# Mutating a nanobody against an Hpt domain-containing protein

The target is an Hpt domain-containing protein from Pseudomonadaceae.

Target sequence: MPDLPMDLDPVVQSTLRELMQDDYPLLLDTFIQDGKKRLATLASSLERQHWDTFRQAAHSFKGSCGNMGAEALQYACERAEQAGLHGDAEVASQCYLEMRELFQRVQLRLER

Starting nanobody, numbered sequentially rather than by an antibody scheme: EVQLVESGGGLVKPGGSLRLSCAASGFPFRVYSLAWFRQAPGKEREFVSAINRFGNTYYADSVKGRFTISRDNAKNSLYLQMNSLRAEDTAVYYCAAVLGLFLPLTEEEDYDYWGQGTLVTVSS

A model of the two together, with the target as the first chain:
Amino acid sequence: MPDLPMDLDPVVQSTLRELMQDDYPLLLDTFIQDGKKRLATLASSLERQHWDTFRQAAHSFKGSCGNMGAEALQYACERAEQAGLHGDAEVASQCYLEMRELFQRVQLRLER
Amino acid sequence: EVQLVESGGGLVKPGGSLRLSCAASGFPFRVYSLAWFRQAPGKEREFVSAINRFGNTYYADSVKGRFTISRDNAKNSLYLQMNSLRAEDTAVYYCAAVLGLFLPLTEEEDYDYWGQGTLVTVSS
Repeated sequence: MPDLPMDLDPVVQSTLRELMQDDYPLLLDTFIQDGKKRLATLASSLERQHWDTFRQAAHSFKGSCGNMGAEALQYACERAEQAGLHGDAEVASQCYLEMRELFQRVQLRLER
Repeated sequence: EVQLVESGGGLVKPGGSLRLSCAASGFPFRVYSLAWFRQAPGKEREFVSAINRFGNTYYADSVKGRFTISRDNAKNSLYLQMNSLRAEDTAVYYCAAVLGLFLPLTEEEDYDYWGQGTLVTVSS
């Protein structure tokens, strides 16, 4: 386990580039667009305290972050999922803000 | 707008076969993982089979050897070939999709997009 979670694991990205071939740019764009949509769902469900929706969005985002090697964002998604499971509004809000910042950093690195 | 539309359901005798189709639009189908779930009357929706973008497949034990999942990326379509059908296969079958690369992806909550379902009835 790494001491500090990475914004984006370059080994995972290199592997994805090889596996996806010509579809690699499509995968990246799709991840970014889906990430924006999931963050919007998280914000809306947090505001309305719709905890099942919040938890499901965090769970799905955690999975796609793991596939992409977005380790720090993946950990934030896991904590958000747990906060949604327990209906913990304060922790969920903190996780959402962190996820938004981490996603922005991931997006910038993917767009290089 | 994302759409998943199932078709091919119907009434079939035990031992018979059916092929289900799911037509997808509104998302980049070829990088998504796809799945079939089913829900029998009075029961919770259960996993049937999944296929990822690489063609790797995973099956619930109850259908293994009888059902075959496949995809056609050129047609944005997912298929389920169901052979040796039994009464307990009677259910509404749902197509599902998620941006995920690695199986097994067997939980309802793993999937973001869902179709409205097609009814399969296996009866004498």

All structures and outcomes described here are computed predictions, and none comes from an experiment.

## Step 1: R30Q

In the binder's CDR1, R30 lies against target D23 and L26 and forms a salt bridge with D23. With glutamine in its place, predicted affinity is essentially unchanged.

Q30 keeps the contact with L26 but loses D23, which suggests that this salt bridge contributes little. The starting sequence remains the working design.

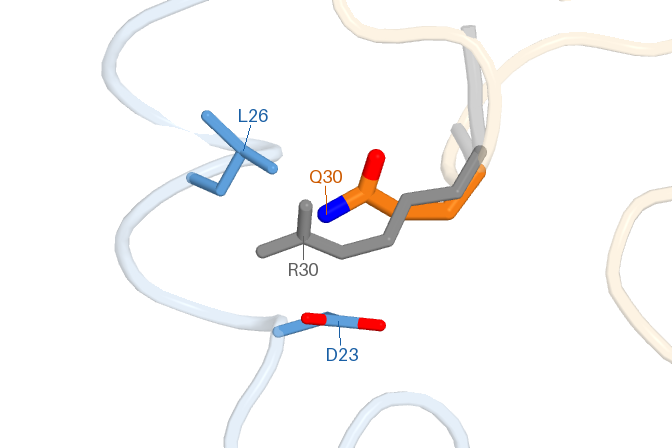
R30Q beside target D23 and L26, with the old side chain gray, the new one orange and target residues blue. Throughout, dashed lines are the polar contacts of just the one model drawn; the text follows the consensus of the predictions, so the two can differ.

## Step 2: E109Q and D112Q

Two acidic CDR3 residues become amides: E109, which pairs with target R55, and D112, which pairs with target R38 and hydrogen-bonds to S60. The variant ranks worse and is set aside.

Q109 rests on target H59, while Q112 touches R38 and hydrogen-bonds to D34. Both salt bridges are gone, a plausible cost that cannot be assigned to either mutation alone.

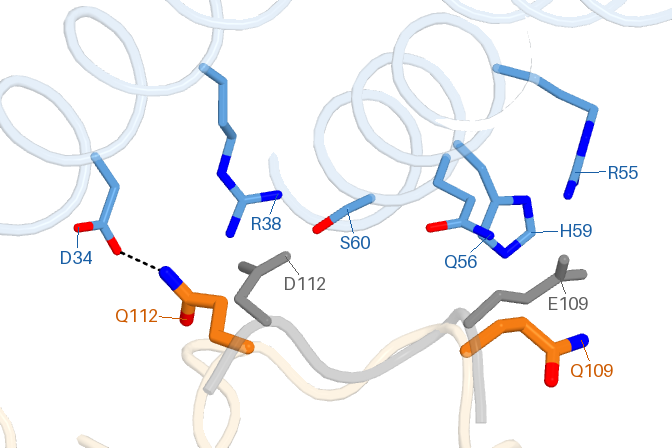
E109Q and D112Q among target D34, R38, R55, H59 and S60.

## Step 3: R53L and D110S

R53 in CDR2 contacts target M20 and forms a salt bridge with D23, while D110 in CDR3 hydrogen-bonds to target H59. When they become leucine and serine, predicted affinity decreases sharply, and neither is kept.

L53 retains only M20, S110 has no stable contact, and binder E109 loses its bridge to target R55. The combined loss of polar interactions is the likely cause.

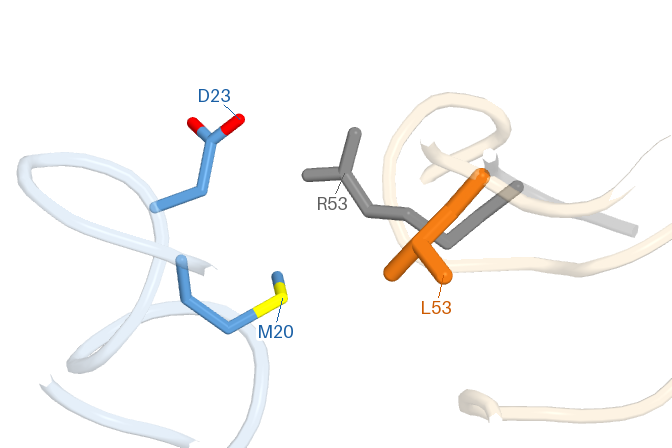
R53L with target M20 and D23.

## Step 4: R53I and D110I

Isoleucine now replaces both binder R53, the partner of target M20 and D23, and binder D110, the partner of H59. The result ranks far worse than the working design and is discarded.

I53 reaches M20 but not D23, I110 only grazes target H59 and S60, and the bridge from binder E109 to R55 again disappears. Aliphatic side chains cannot hydrogen-bond, which probably matters at one or both sites.

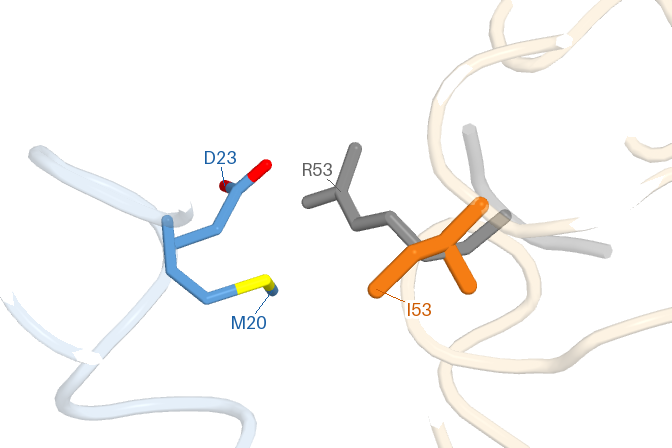
R53I next to target M20 and D23.

## Step 5: L101N

L101 in CDR3, nestled against target L27 and N67, changes to asparagine. This variant is expected to be a much weaker binder, so leucine stays.

N101 makes only marginal contact with N67, and binder R53 loses its salt bridge to target D23. Asparagine is close to leucine in size, so the loss of a nonpolar surface against L27 is the likely problem.

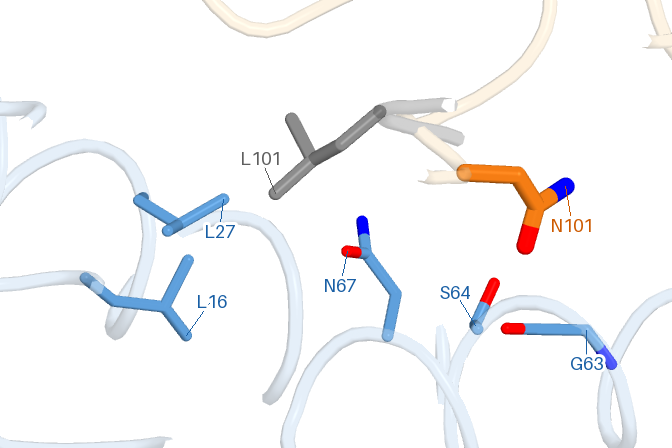
L101N among target L16, L27, G63, S64 and N67.

## Step 6: R30N and Y113W

Binder R30, which contacts target D23 and L26, becomes asparagine, and Y113 in CDR3, which skims target D34, becomes tryptophan. The pair is computed to be unfavorable and is dropped.

N30 hydrogen-bonds to D23 but leaves L26, and W113 finds no steady partner. Since the tolerated glutamine kept L26, that contact may matter, although the tryptophan could equally be responsible.

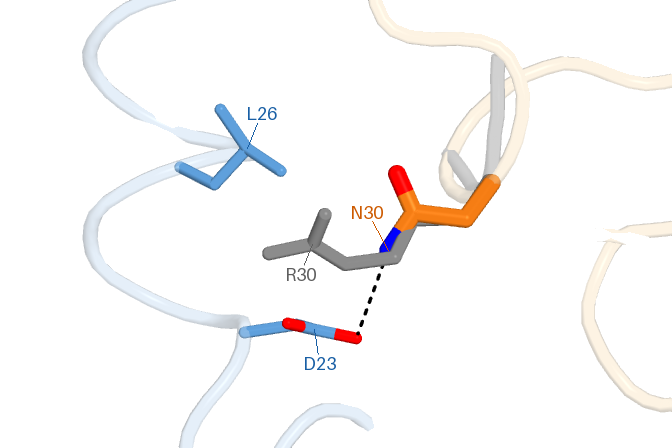
R30N with target D23 and L26.

## Step 7: L99F

L99 in CDR3 sits against target T30, F31 and D34. With phenylalanine here, predicted affinity increases, and L99F enters the working design.

F99 preserves those contacts and extends to target L27 and S64. The larger ring appears to fill the space between these helical residues more completely than leucine does.

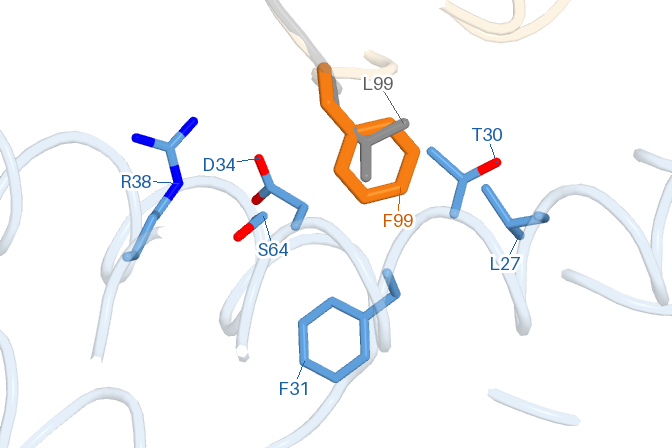
L99F among target L27, T30, F31, D34, R38 and S64.

## Step 8: R30Y and E109S

Tyrosine replaces binder R30 beside target D23 and L26. Serine replaces binder E109, which now pairs with target R55, leans on H59 and has a backbone hydrogen bond with Q56. Predicted affinity is much lower, and the working design is unchanged.

Y30 touches both neighbors without a salt bridge, while S109 scarcely reaches Q56 and H59. Binder R53 and F99 also lose some packing. Given that R30Q was tolerated, the shortening at 109 is a reasonable suspect, though it is not tested alone.

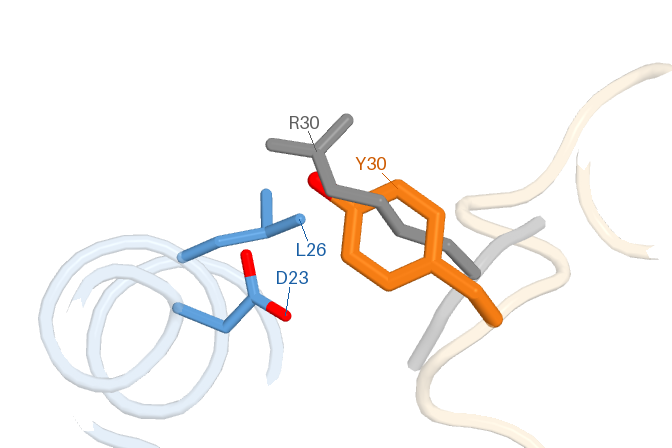
R30Y beside target D23 and L26.

## Step 9: Y32N

Y32 in CDR1 only brushes target T30 in the working design. Its mutation to asparagine ranks worse, so tyrosine is retained.

N32 brushes T30 in much the same way, and the contacts do not explain the difference.

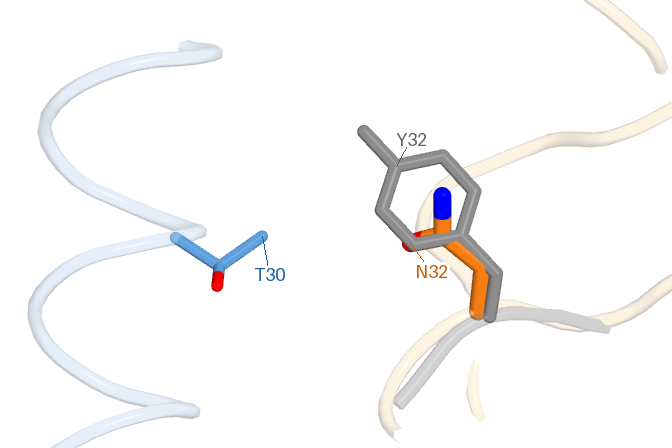
Y32N near target T30.

## Step 10: R30M and D112M

Methionine replaces binder R30, next to target D23 and L26, and binder D112, which bonds to target R38 and S60 but lies near the like-charged D34. The combination is computed to be strongly unfavorable and is not adopted.

M30 keeps only L26, and M112 lies along target D34 and K37. Binder F99 also loses target S64, and binder L101 loses N67. Any relief of repulsion from D34 seems too small to offset the missing interactions.

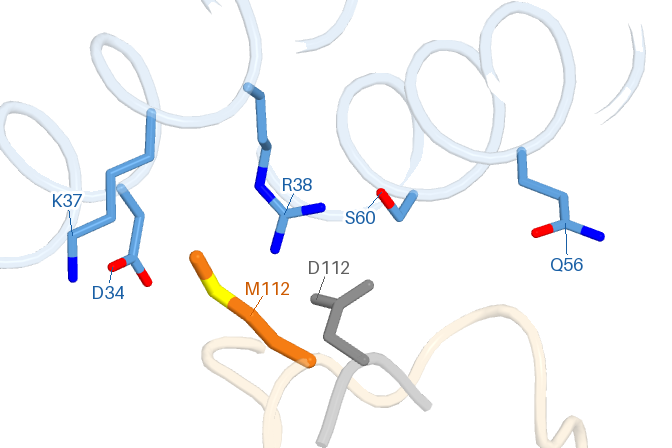
D112M among target D34, K37, R38, Q56 and S60.

## Step 11: R53F

Binder R53, which touches target M20 and pairs with D23, is mutated alone to phenylalanine. A large decrease in predicted affinity follows, and the mutation is rejected.

Like leucine and isoleucine, F53 contacts M20 only. With no other mutation involved, the result points to the interaction with D23 as important at this position.

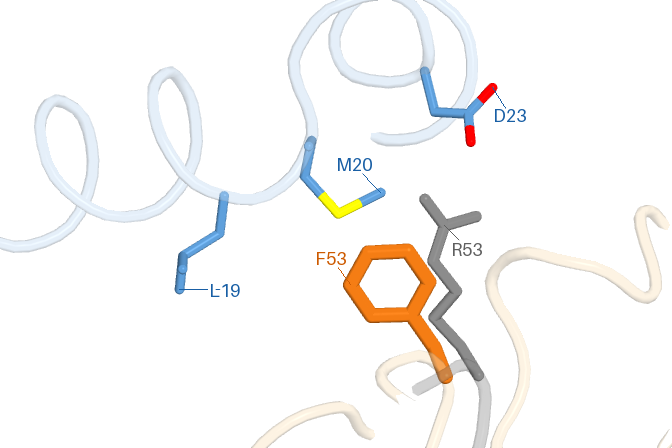
R53F with target L19, M20 and D23.

## Step 12: Y111M and D112S

In CDR3, Y111 lightly touches target Q56, and D112 bonds to target R38 and S60. Changing them to methionine and serine is expected to give a weaker binder, so both stay as they were.

M111 has no lasting contact. S112 hydrogen-bonds to R38 but gives up the salt bridge and S60, while binder L101 and F102 lose their packing against target N67. Serine may be a poor substitute for the carboxylate, although Y111M may share the cost.

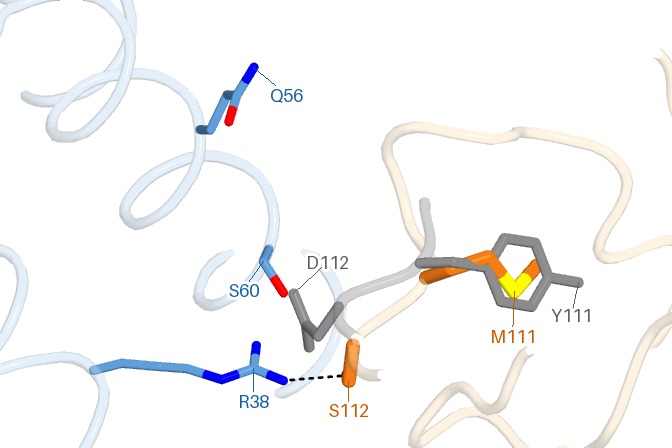
Y111M and D112S with target R38, Q56 and S60.

## Step 13: F99N

Asparagine replaces binder F99, whose ring contacts target L27, T30, F31, D34 and S64. The design ranks far worse, and phenylalanine remains.

The variant cannot be placed reliably on the target, so its contacts are unknown. A small polar side chain presumably cannot cover this partly hydrophobic patch.

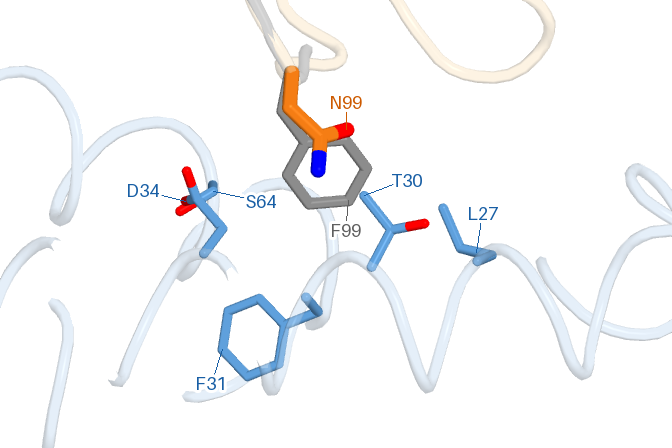
F99N, overlaid on the earlier design's pose, with target L27, T30, F31, D34 and S64.

## Step 14: R53Y and G100N

Binder R53, the partner of target M20 and D23, becomes tyrosine, and G100 in CDR3, barely within reach of target N67, becomes asparagine. Predicted affinity is higher, and both mutations join the working design.

Y53 lies against M20 and D23 and hydrogen-bonds to D23, which the phenylalanine side chain could not do. N100 hydrogen-bonds to N67, and binder L101 gains contact with M20 as binder F54 loses it. Position 53 thus seems to need a polar bond to D23 more than a positive charge, but the gain may come from either mutation.

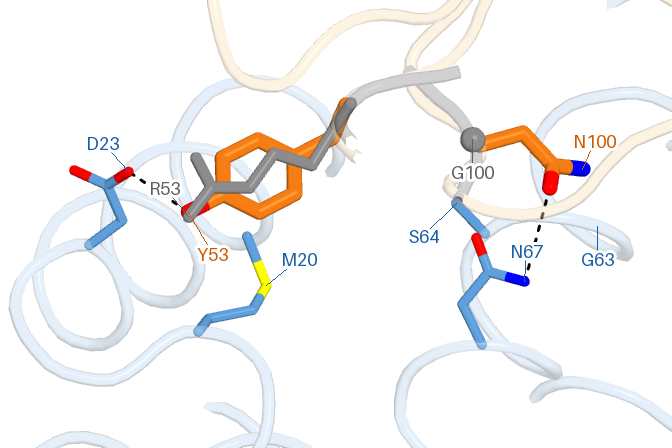
R53Y and G100N with target M20, D23, G63, S64 and N67.

## Step 15: N100D and Y113F

Binder N100 hydrogen-bonds to target N67, and binder Y113 now just reaches target K37. With aspartate and phenylalanine in their places, predicted affinity decreases, and the pair is left out.

D100 still bonds to N67, F113 has no steady contact, and binder Y111 loses a backbone hydrogen bond with target Q56. The added negative charge or the missing hydroxyl could be responsible, and the contacts do not settle which.

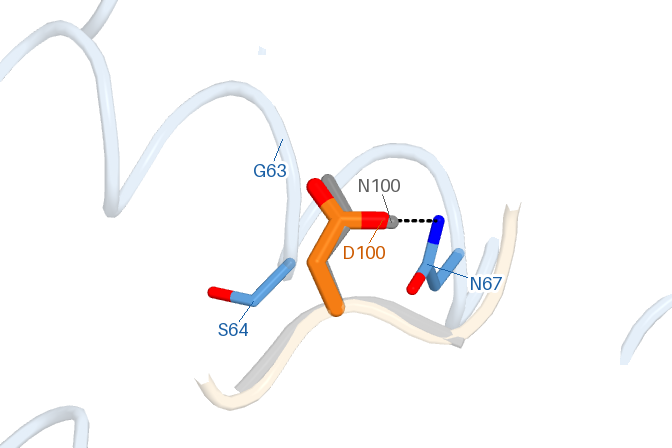
N100D near target G63, S64 and N67.

## Step 16: N100R and D110E

Two binder side chains are lengthened: N100, hydrogen-bonded to target N67, and D110, hydrogen-bonded to target H59. The variant ranks about level with the working design and does not replace it.

R100 settles against target G63, and binder Y113 gains a hydrogen bond to K37. However, E110 has no stable partner, and binder E109 parts from target R55 and H59, as well as the like-charged E81. Gains and losses may roughly cancel.

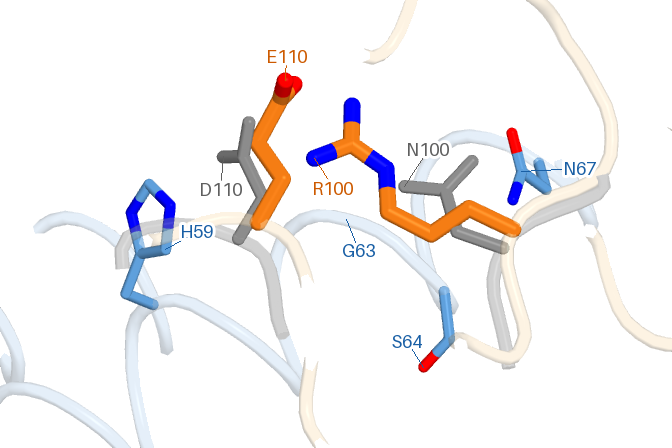
N100R and D110E with target H59, G63, S64 and N67.

## Step 17: Y58E and N100R

Arginine again replaces binder N100, the partner of target N67, this time with glutamate replacing Y58, a CDR2 residue without a steady target contact. The pair is computed to be favorable and is carried forward.

R100 lies against target G63, while E58 also lacks a stable contact. Binder F99 gains a backbone hydrogen bond with N67, and binder Y113 bonds to target K37. The contrast with step 16 could reflect keeping D110, an indirect effect of E58, or both.

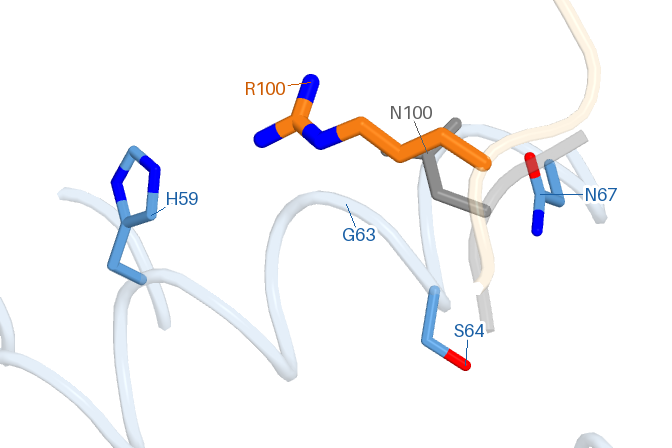
N100R beside target H59, G63, S64 and N67.

## Step 18: Y53L and E109M

Leucine replaces binder Y53, which contacts target M20 and bonds to D23. Methionine replaces binder E109, which now rests on target H59, has a backbone hydrogen bond with Q56 and lies near the like-charged E81. Predicted affinity is lower, so neither mutation is kept.

M109 preserves the H59 and Q56 contacts without the charge, but L53 loses D23. That loss is the likelier cause, in line with the other nonpolar residues tried at 53.

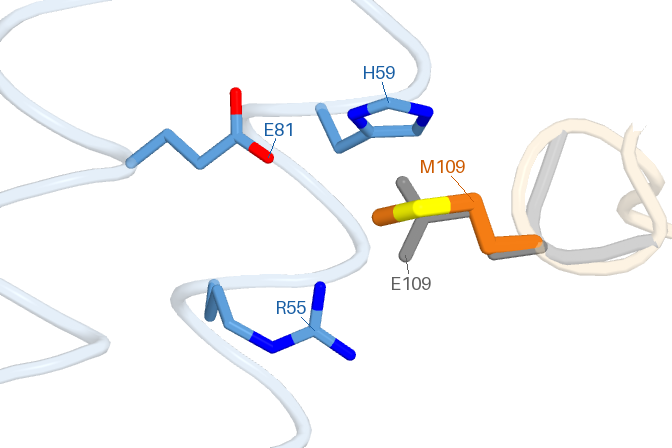
E109M with target R55, H59 and E81.

## Step 19: F99Y

A hydroxyl is added to binder F99, which sits among target L27, T30, F31, D34 and S64 and has a backbone hydrogen bond with N67. The tyrosine variant ranks worse and is not retained.

Y99 hydrogen-bonds to the backbone of L27 but loses D34 and N67, and binder Y113 loses its bond to target K37. Accommodating the hydroxyl may shift the loop enough to outweigh the new bond.

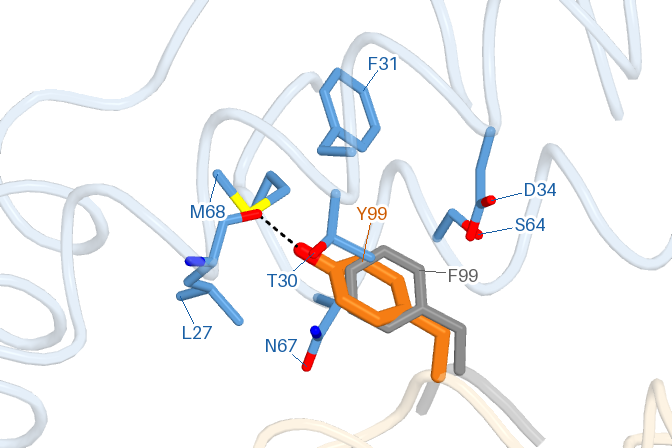
F99Y among target L27, T30, F31, D34, S64 and N67.

## The final design: R53Y, Y58E, L99F and G100R

The best design overall carries these four mutations and ranks far better than the starting nanobody, with a confidently predicted interface.

Final sequence: EVQLVESGGGLVKPGGSLRLSCAASGFPFRVYSLAWFRQAPGKEREFVSAINYFGNTEYADSVKGRFTISRDNAKNSLYLQMNSLRAEDTAVYYCAAVFRLFLPLTEEEDYDYWGQGTLVTVSS

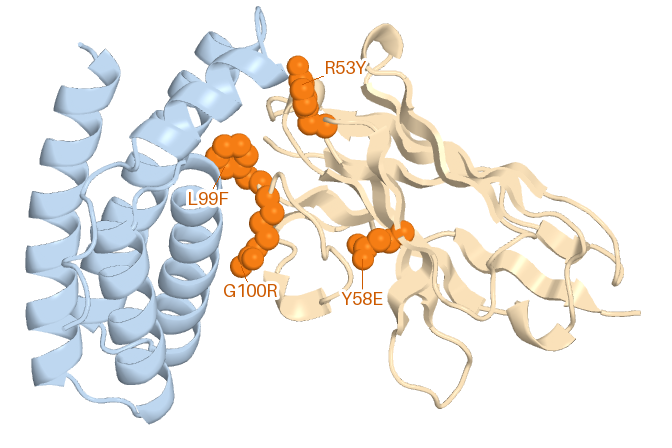
The whole final complex, with the target pale blue, the binder pale orange and side chains that differ from the start as orange spheres.

## What this target wants from a binder

The predictions favor a hydrophobic center in CDR3. At binder position 99, facing target L27, T30 and F31, phenylalanine is preferred to leucine or tyrosine. Leucine at 101 covers target M20, L27 and N67. Asparagine is strongly disfavored at both positions.

Around this center, they favor specific polar partners. Binder position 53 does best with a side chain that both touches target M20 and bonds to D23, as tyrosine and arginine do, so purely nonpolar residues are best avoided there. Aspartate at 112 suits target R38 and S60, and arginine at 100 fits against target G63, although both inferences rest on paired mutations. Similarly indirect evidence supports keeping binder E109 and D110 beside target H59, and Y113 beside K37. The contribution of binder E58 is unresolved.

In CDR1, the predictions prefer tyrosine to asparagine at 32, while position 30 accepts glutamine, which gives up a salt bridge but still reaches target L26.